Interviewer: The target is an archaeal 4Fe-4S dicluster domain-containing protein.

Target sequence: MAVIKMDVLEILRTESQKCIRCGFCVYVCPSWNAHGKLEYYSPRARVTLIRSMLEENFNINDAIDSLFTCNTCMRCLAECPTGINVADLIIYARHYSLQKINKE

Starting minibinder: MSMKEMIKKVKEEIKELAEEMERKNRRYLRREFRRKGKRERRRKLEKIVKKNKQNYIEHMEELIERAEKKGEKMLERVKRILEFRKKILKYIN

Designer: All structures and outcomes here are computed predictions, not laboratory measurements.

Interviewer: Which direction does affinity for the target move with the binder edits N52F and I81V?

Designer: Sharply downward, as predicted. Binder N52 in helix 2 rests against target T72 and I91, and binder I81 in helix 3 against target F68 and T69. The variant has no reliable bound pose. The ring may crowd the first site, or valine may underfill the second.

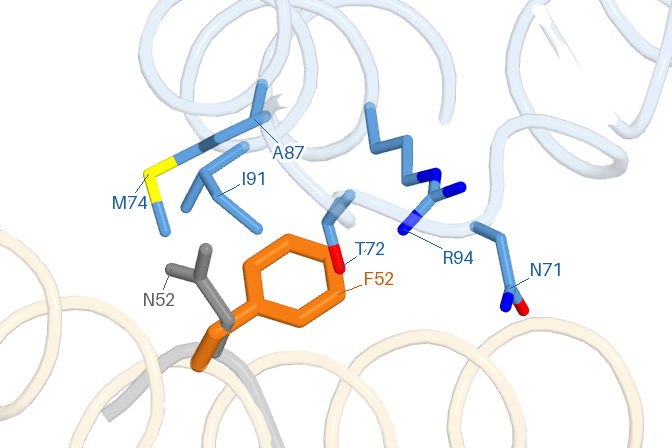
N52F laid onto the earlier design's pose near target T72 and I91, with the old side chain gray, the new one orange and target residues blue. Throughout, dashed lines are the polar contacts of just the one model drawn; the discussion ignores those that don't recur across predictions.

Interviewer: Which way does binding move with N55H and H59Q?

Designer: Upward, in the prediction. Both sit in helix 2, where position 55 keeps touching target I91. Binder Q59 gives up histidine's contact with target F68 but hydrogen bonds to target R94 and the I91 backbone, which may explain the gain. Elsewhere, binder N25 gains a hydrogen bond to target R75, and binder N52 one to the target T72 backbone. Both edits carry forward.

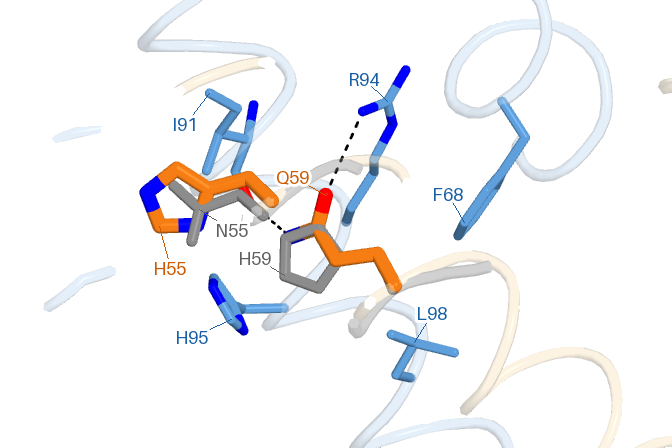
N55H and H59Q beside target F68, I91 and R94.

Interviewer: I'm considering ordering H55Y with Q59M. Does it bind better or worse than the best design so far?

Designer: Much worse, by prediction. Tyrosine still meets target I91, while methionine trades glutamine's two hydrogen bonds for packing against target F68, R94, H95 and L98. Losing those polar anchors is a plausible cost, as is the larger ring at 55.

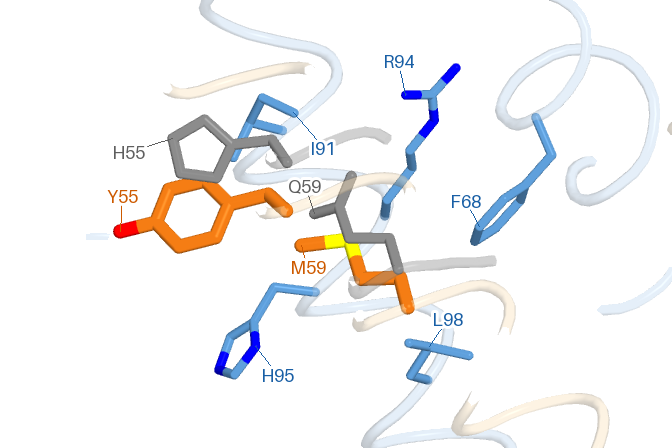
H55Y and Q59M beside target I91, R94 and H95.

Interviewer: Where does affinity go with Y28D and N52F?

Designer: Predicted affinity falls steeply. In helix 1, aspartate keeps tyrosine's contact with target R75 and adds a salt bridge. Binder F52 reaches target M74, A87 and D88, but cannot make asparagine's hydrogen bond to the target T72 backbone. That bond may matter more than extra packing.

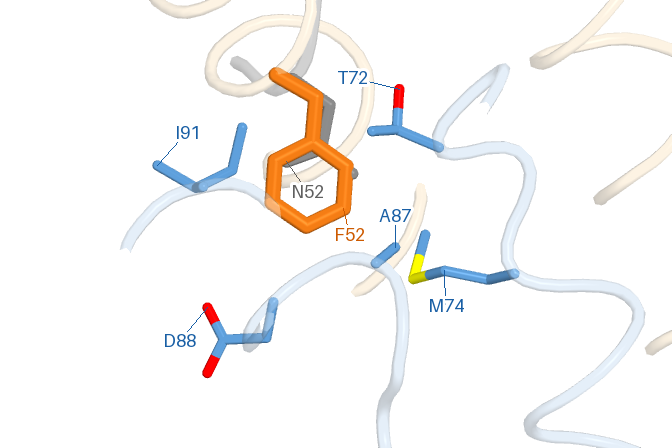
N52F among target T72, M74, A87, D88 and I91.

Interviewer: And binding with H55W and Y56W?

Designer: It is predicted to drop a long way. Binder W55 keeps target I91 and reaches target M1, but binder W56 only grazes target R94, where tyrosine sits closely. Binder N52 also loses its hydrogen bond. Two adjacent tryptophans may be too bulky for helix 2 to seat well.

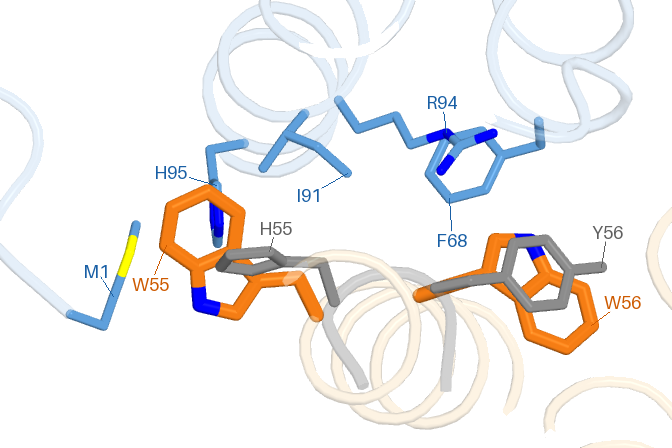
H55W and Y56W near target M1, I91 and R94.

Interviewer: Would a variant with V49W, E62F and R80Y bind better or worse?

Designer: Far worse, computationally. Beforehand, binder V49 and E62 in helix 2 respectively brush target M74 and lie against target L98, while binder R80 in helix 3 forms a salt bridge with target D65. Tyrosine cannot keep that charge pair, but the variant has no dependable placement, so the cause stays open.

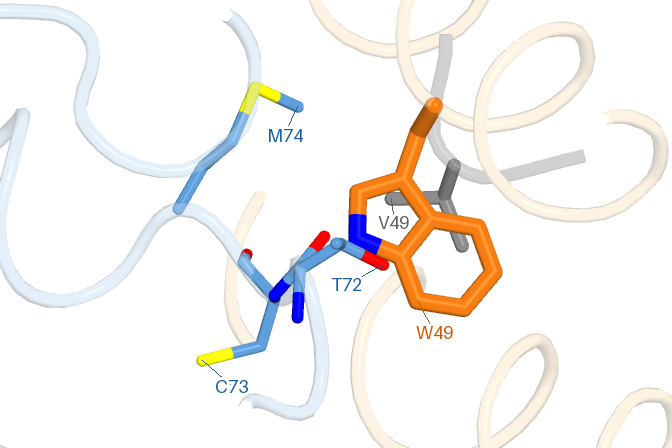
V49W near target T72, C73 and M74.

Interviewer: Which direction does affinity take with Y56W, L63F and Y91L?

Designer: Strongly downward, in the prediction. Binder Y56 normally contacts target R94, binder L63 fits against the target's hydrophobic I64, F68 and L98, and binder Y91, late in helix 3, covers target N33 and A34. All three change size, and no trustworthy complex emerges to show which hurts.

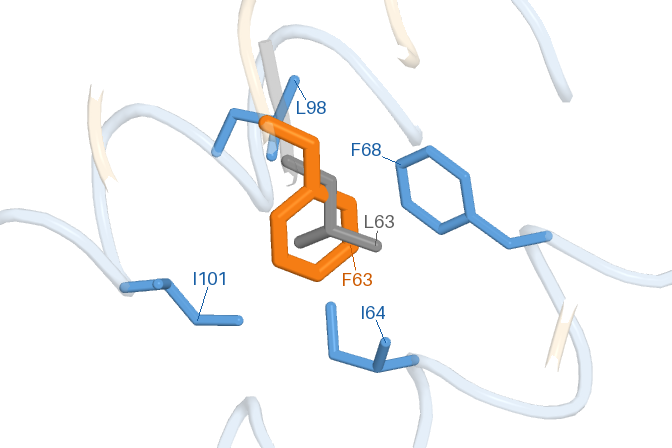
L63F near target I64, F68, L98 and I101.

Interviewer: What happens to binding with R77P and R85K?

Designer: Predicted binding falls heavily. Binder R77 in helix 3 makes a salt bridge with target D65 and a hydrogen bond to the target N61 backbone. Proline holds no stable contact and may also distort the helix. Lysine at 85 retains the bond to the target C70 backbone but loses the one to target N71.

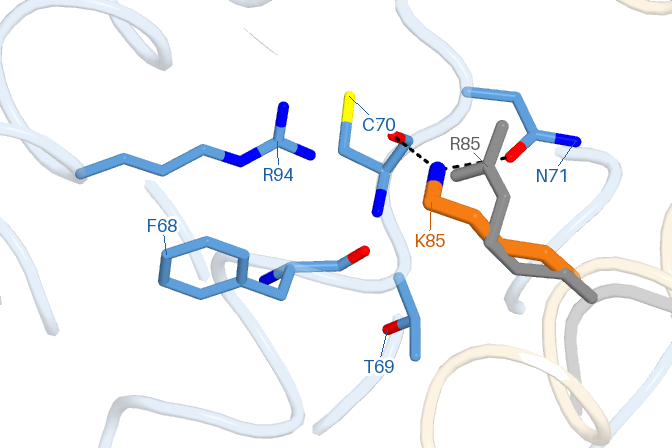
R85K beside target T69, C70 and N71.

Interviewer: If I order Y28E with H55W, should I expect better or worse binding?

Designer: Expect much worse. The edits replace the binder rings lying against target R75 and I91, and the variant cannot be placed with confidence. Glutamate could in principle pair with the arginine, but nothing shows that it does. Tryptophan at 55 again accompanies a loss, though not alone.

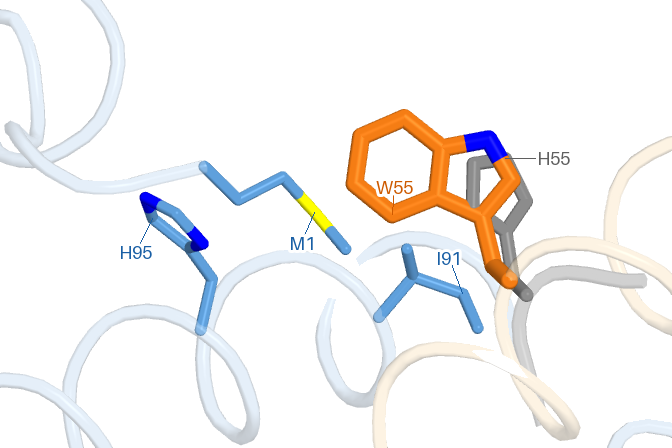
H55W near target M1, I91 and H95.

Interviewer: How does affinity respond to N25Y and Y28Q?

Designer: With a large predicted drop. In helix 1, binder N25 hydrogen bonds to target N71 and R75, and binder Y28 leans on the same arginine. Replacing both probably disrupts this small network, although the new pose is too uncertain to tell.

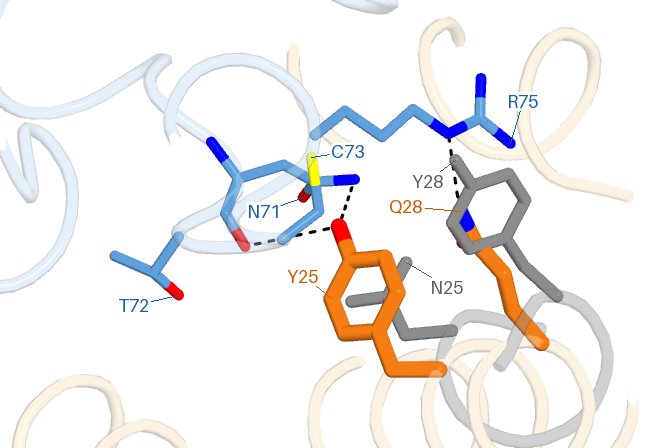
N25Y and Y28Q near target N71, C73 and R75.

Interviewer: Which way does binding go with L63F, F84N and I92W?

Designer: Downward, as modelled. Binder F63 keeps leucine's partners, and binder W92, in the terminal loop, shifts from target P30 to target N71, C73 and R75. In helix 3, binder F84 spans target S31, H35, Y41 and T69, whereas asparagine keeps only H35. The lost aromatic coverage is a likely contributor.

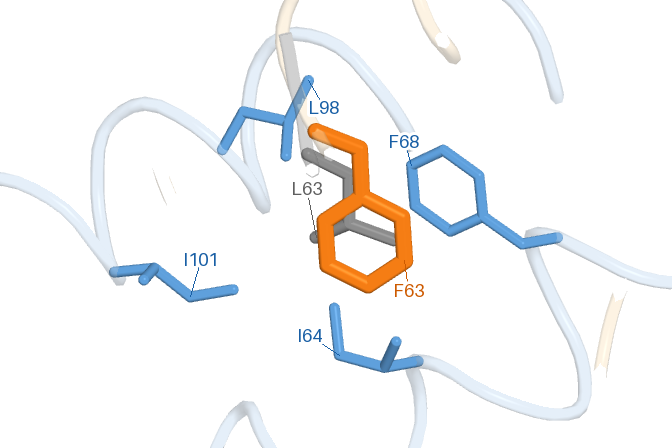
L63F beside target I64, F68 and L98.

Interviewer: Is I48Q with H55N and R66V better or worse than the best design so far?

Designer: Far better; predicted binding improves greatly. Along helix 2, binder Q48 still contacts target M74, and the restored N55 still contacts target I91. Valine at 66 keeps target I101 but drops arginine's hydrogen bond to target N102. These contacts don't explain the gain. All three edits carry forward.

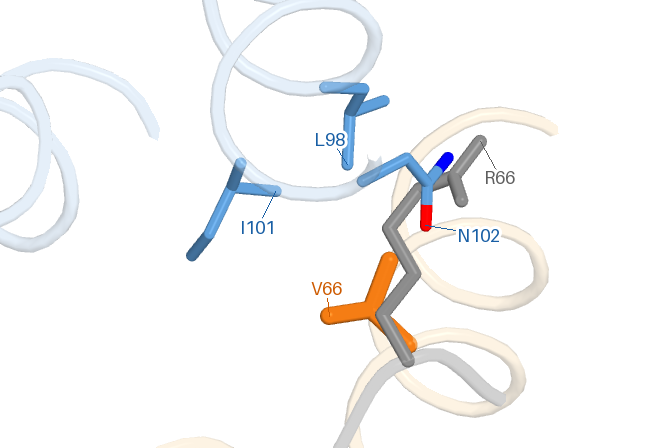
R66V near target L98, I101 and N102.

Interviewer: Where does affinity move with N25L and I88R?

Designer: Far downward, by prediction. Leucine at 25 stays against target C73 but forfeits the hydrogen bonds to target N71 and R75. In helix 3, binder I88 touches target P30 and S31, and arginine adds hydrogen bonds to target S31, N71 and the T69 backbone. Those bonds may fail to offset the loss at 25, or arginine may itself fit poorly.

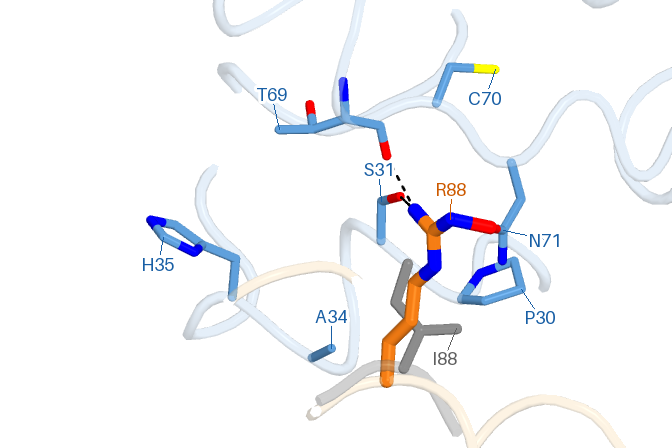
I88R among target P30, S31, T69 and N71.

Interviewer: And binding with V49G, Q59V and K70E?

Designer: It is computed to fall. Binder positions 49 and 70, both in helix 2, scarcely reach the target before or after. Valine at 59 contacts target F68, R94 and L98 but lacks glutamine's hydrogen bonds. The missing polar group could matter, as could glycine loosening the helix.

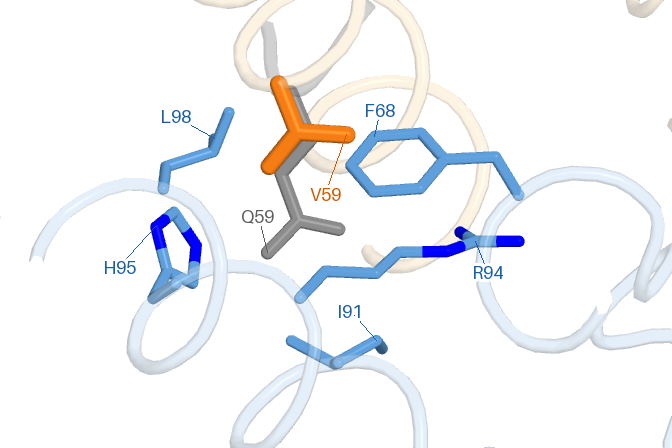
Q59V beside target F68, R94 and L98.

Interviewer: Would ordering L45F with I88Y get me a better or worse binder?

Designer: A worse one, according to the prediction. At 45 in helix 2, contact moves from target M74 to target L77. At 88, tyrosine keeps target P30 but exchanges target S31 for N71. The rings shift contacts without adding partners, suggesting that the aliphatic residues already fit adequately.

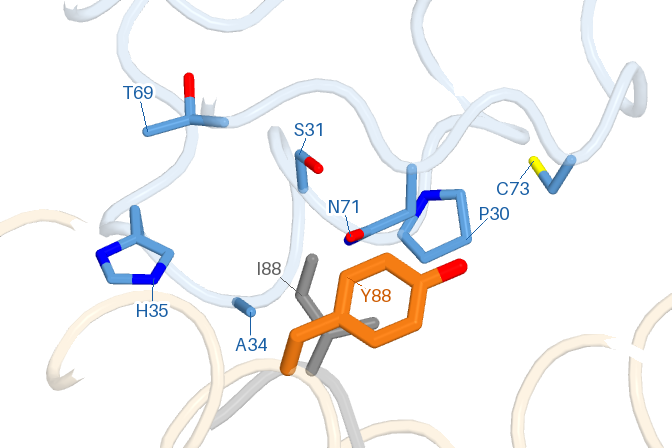
I88Y near target P30, S31 and N71.

Interviewer: Which direction does affinity move with Q59T and V66Y?

Designer: Upward, as predicted. Threonine loses glutamine's hydrogen bonds but nestles among target F68, R94, H95 and L98, while binder N55 takes over bonding to target R94 and the I91 backbone. Binder K51 gains a salt bridge with target D88, and tyrosine at 66 keeps target I101. A shorter residue at 59 may let its neighbours engage, though neither edit is isolated. Both carry forward.

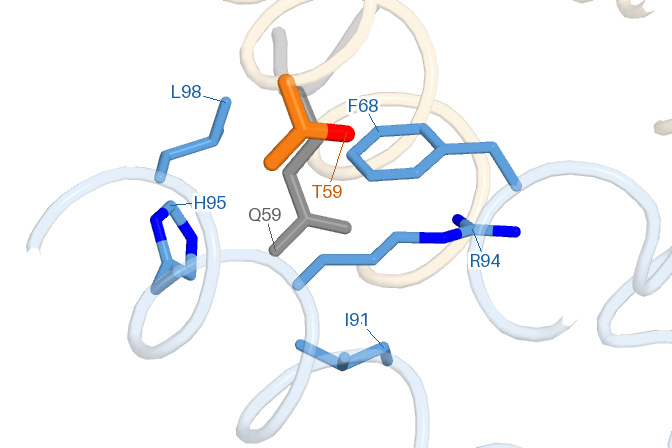
Q59T among target F68, R94, H95 and L98.

Interviewer: What does binding do with Y66M and I81R?

Designer: It drops sharply in the prediction. Methionine at 66 leaves target I101 for target L98 and N102. Arginine at 81 forms a salt bridge with target D65 but loses isoleucine's contact with target T69, and binder R77 loses its bond to the target N61 backbone. A second arginine here may disturb the first.

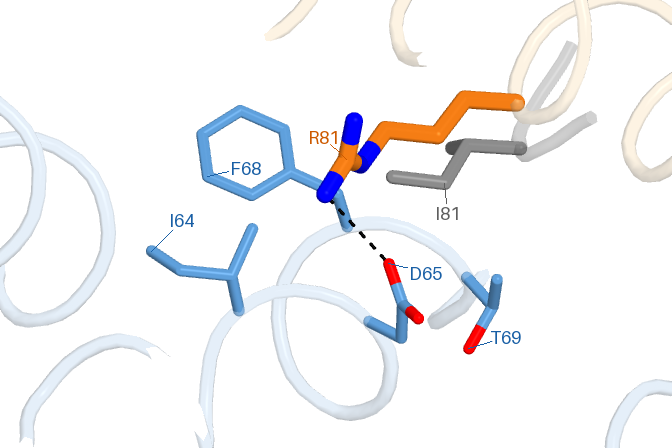
I81R beside target I64, D65, F68 and T69.

Interviewer: Should I expect better or worse binding from K51F, E58Q and Y66F?

Designer: Worse; modelled binding declines. In helix 2, phenylalanine at 51 still touches target I91 but gives up the salt bridge with target D88, a plausible cost. Binder position 58 only skims target H95 either way, while binder F66 keeps target I101 and adds target L98 and N102.

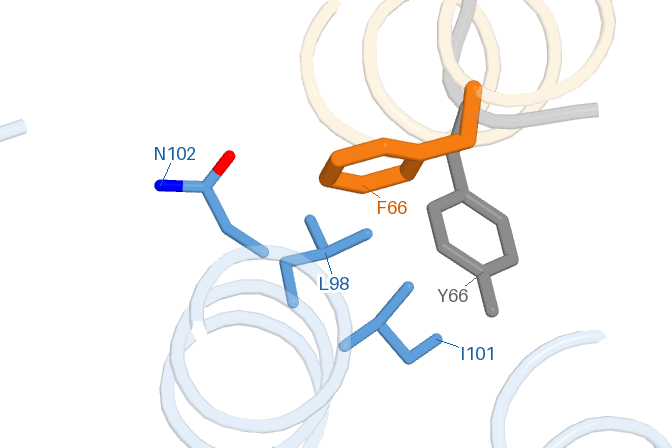
Y66F beside target L98, I101 and N102.

Interviewer: Which design ranks highest overall?

Designer: The one from the Q59T and V66Y trial. It differs from the start by I48Q, H59T and R66Y, and is predicted to bind far better.

Its sequence: MSMKEMIKKVKEEIKELAEEMERKNRRYLRREFRRKGKRERRRKLEKQVKKNKQNYIETMEELIEYAEKKGEKMLERVKRILEFRKKILKYIN

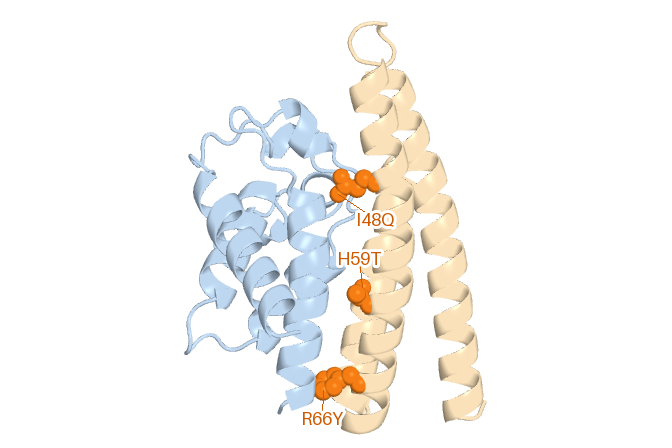
The whole final complex, with the target pale blue, the binder pale orange and side chains that differ from the start as orange spheres.

Interviewer: What does this target want from a binder?

Designer: The predictions favor a polar stretch along helix 2. Binder Q48 hydrogen bonds to target N85 and D88, binder K51 pairs with target D88, binder N52 holds the target T72 backbone, and binder N55 bonds to target R94, H95 and the I91 backbone. Beyond it, the binder's compact T59, aliphatic L63 and aromatic Y66 cover the target patch of I64, F68, L98 and I101.

On helix 3, they favor arginines at 77 and 85, facing target D65 and C70 respectively, isoleucines at 81 and 88, and aromatic rings at 84 and 91 over the target surface around A34 and H35. On helix 1, they favor an asparagine at 25 to bond with target N71 and a tyrosine at 28 against target R75.

They disfavor variants that put large rings at binder positions 52 or 55, proline at 77 or arginine at 81 or 88, or that remove the amide at 25. Since every trial combines edits, these preferences are inferences. Extra contacts alone do not ensure better predicted binding, especially when existing hydrogen bonds are lost without replacement.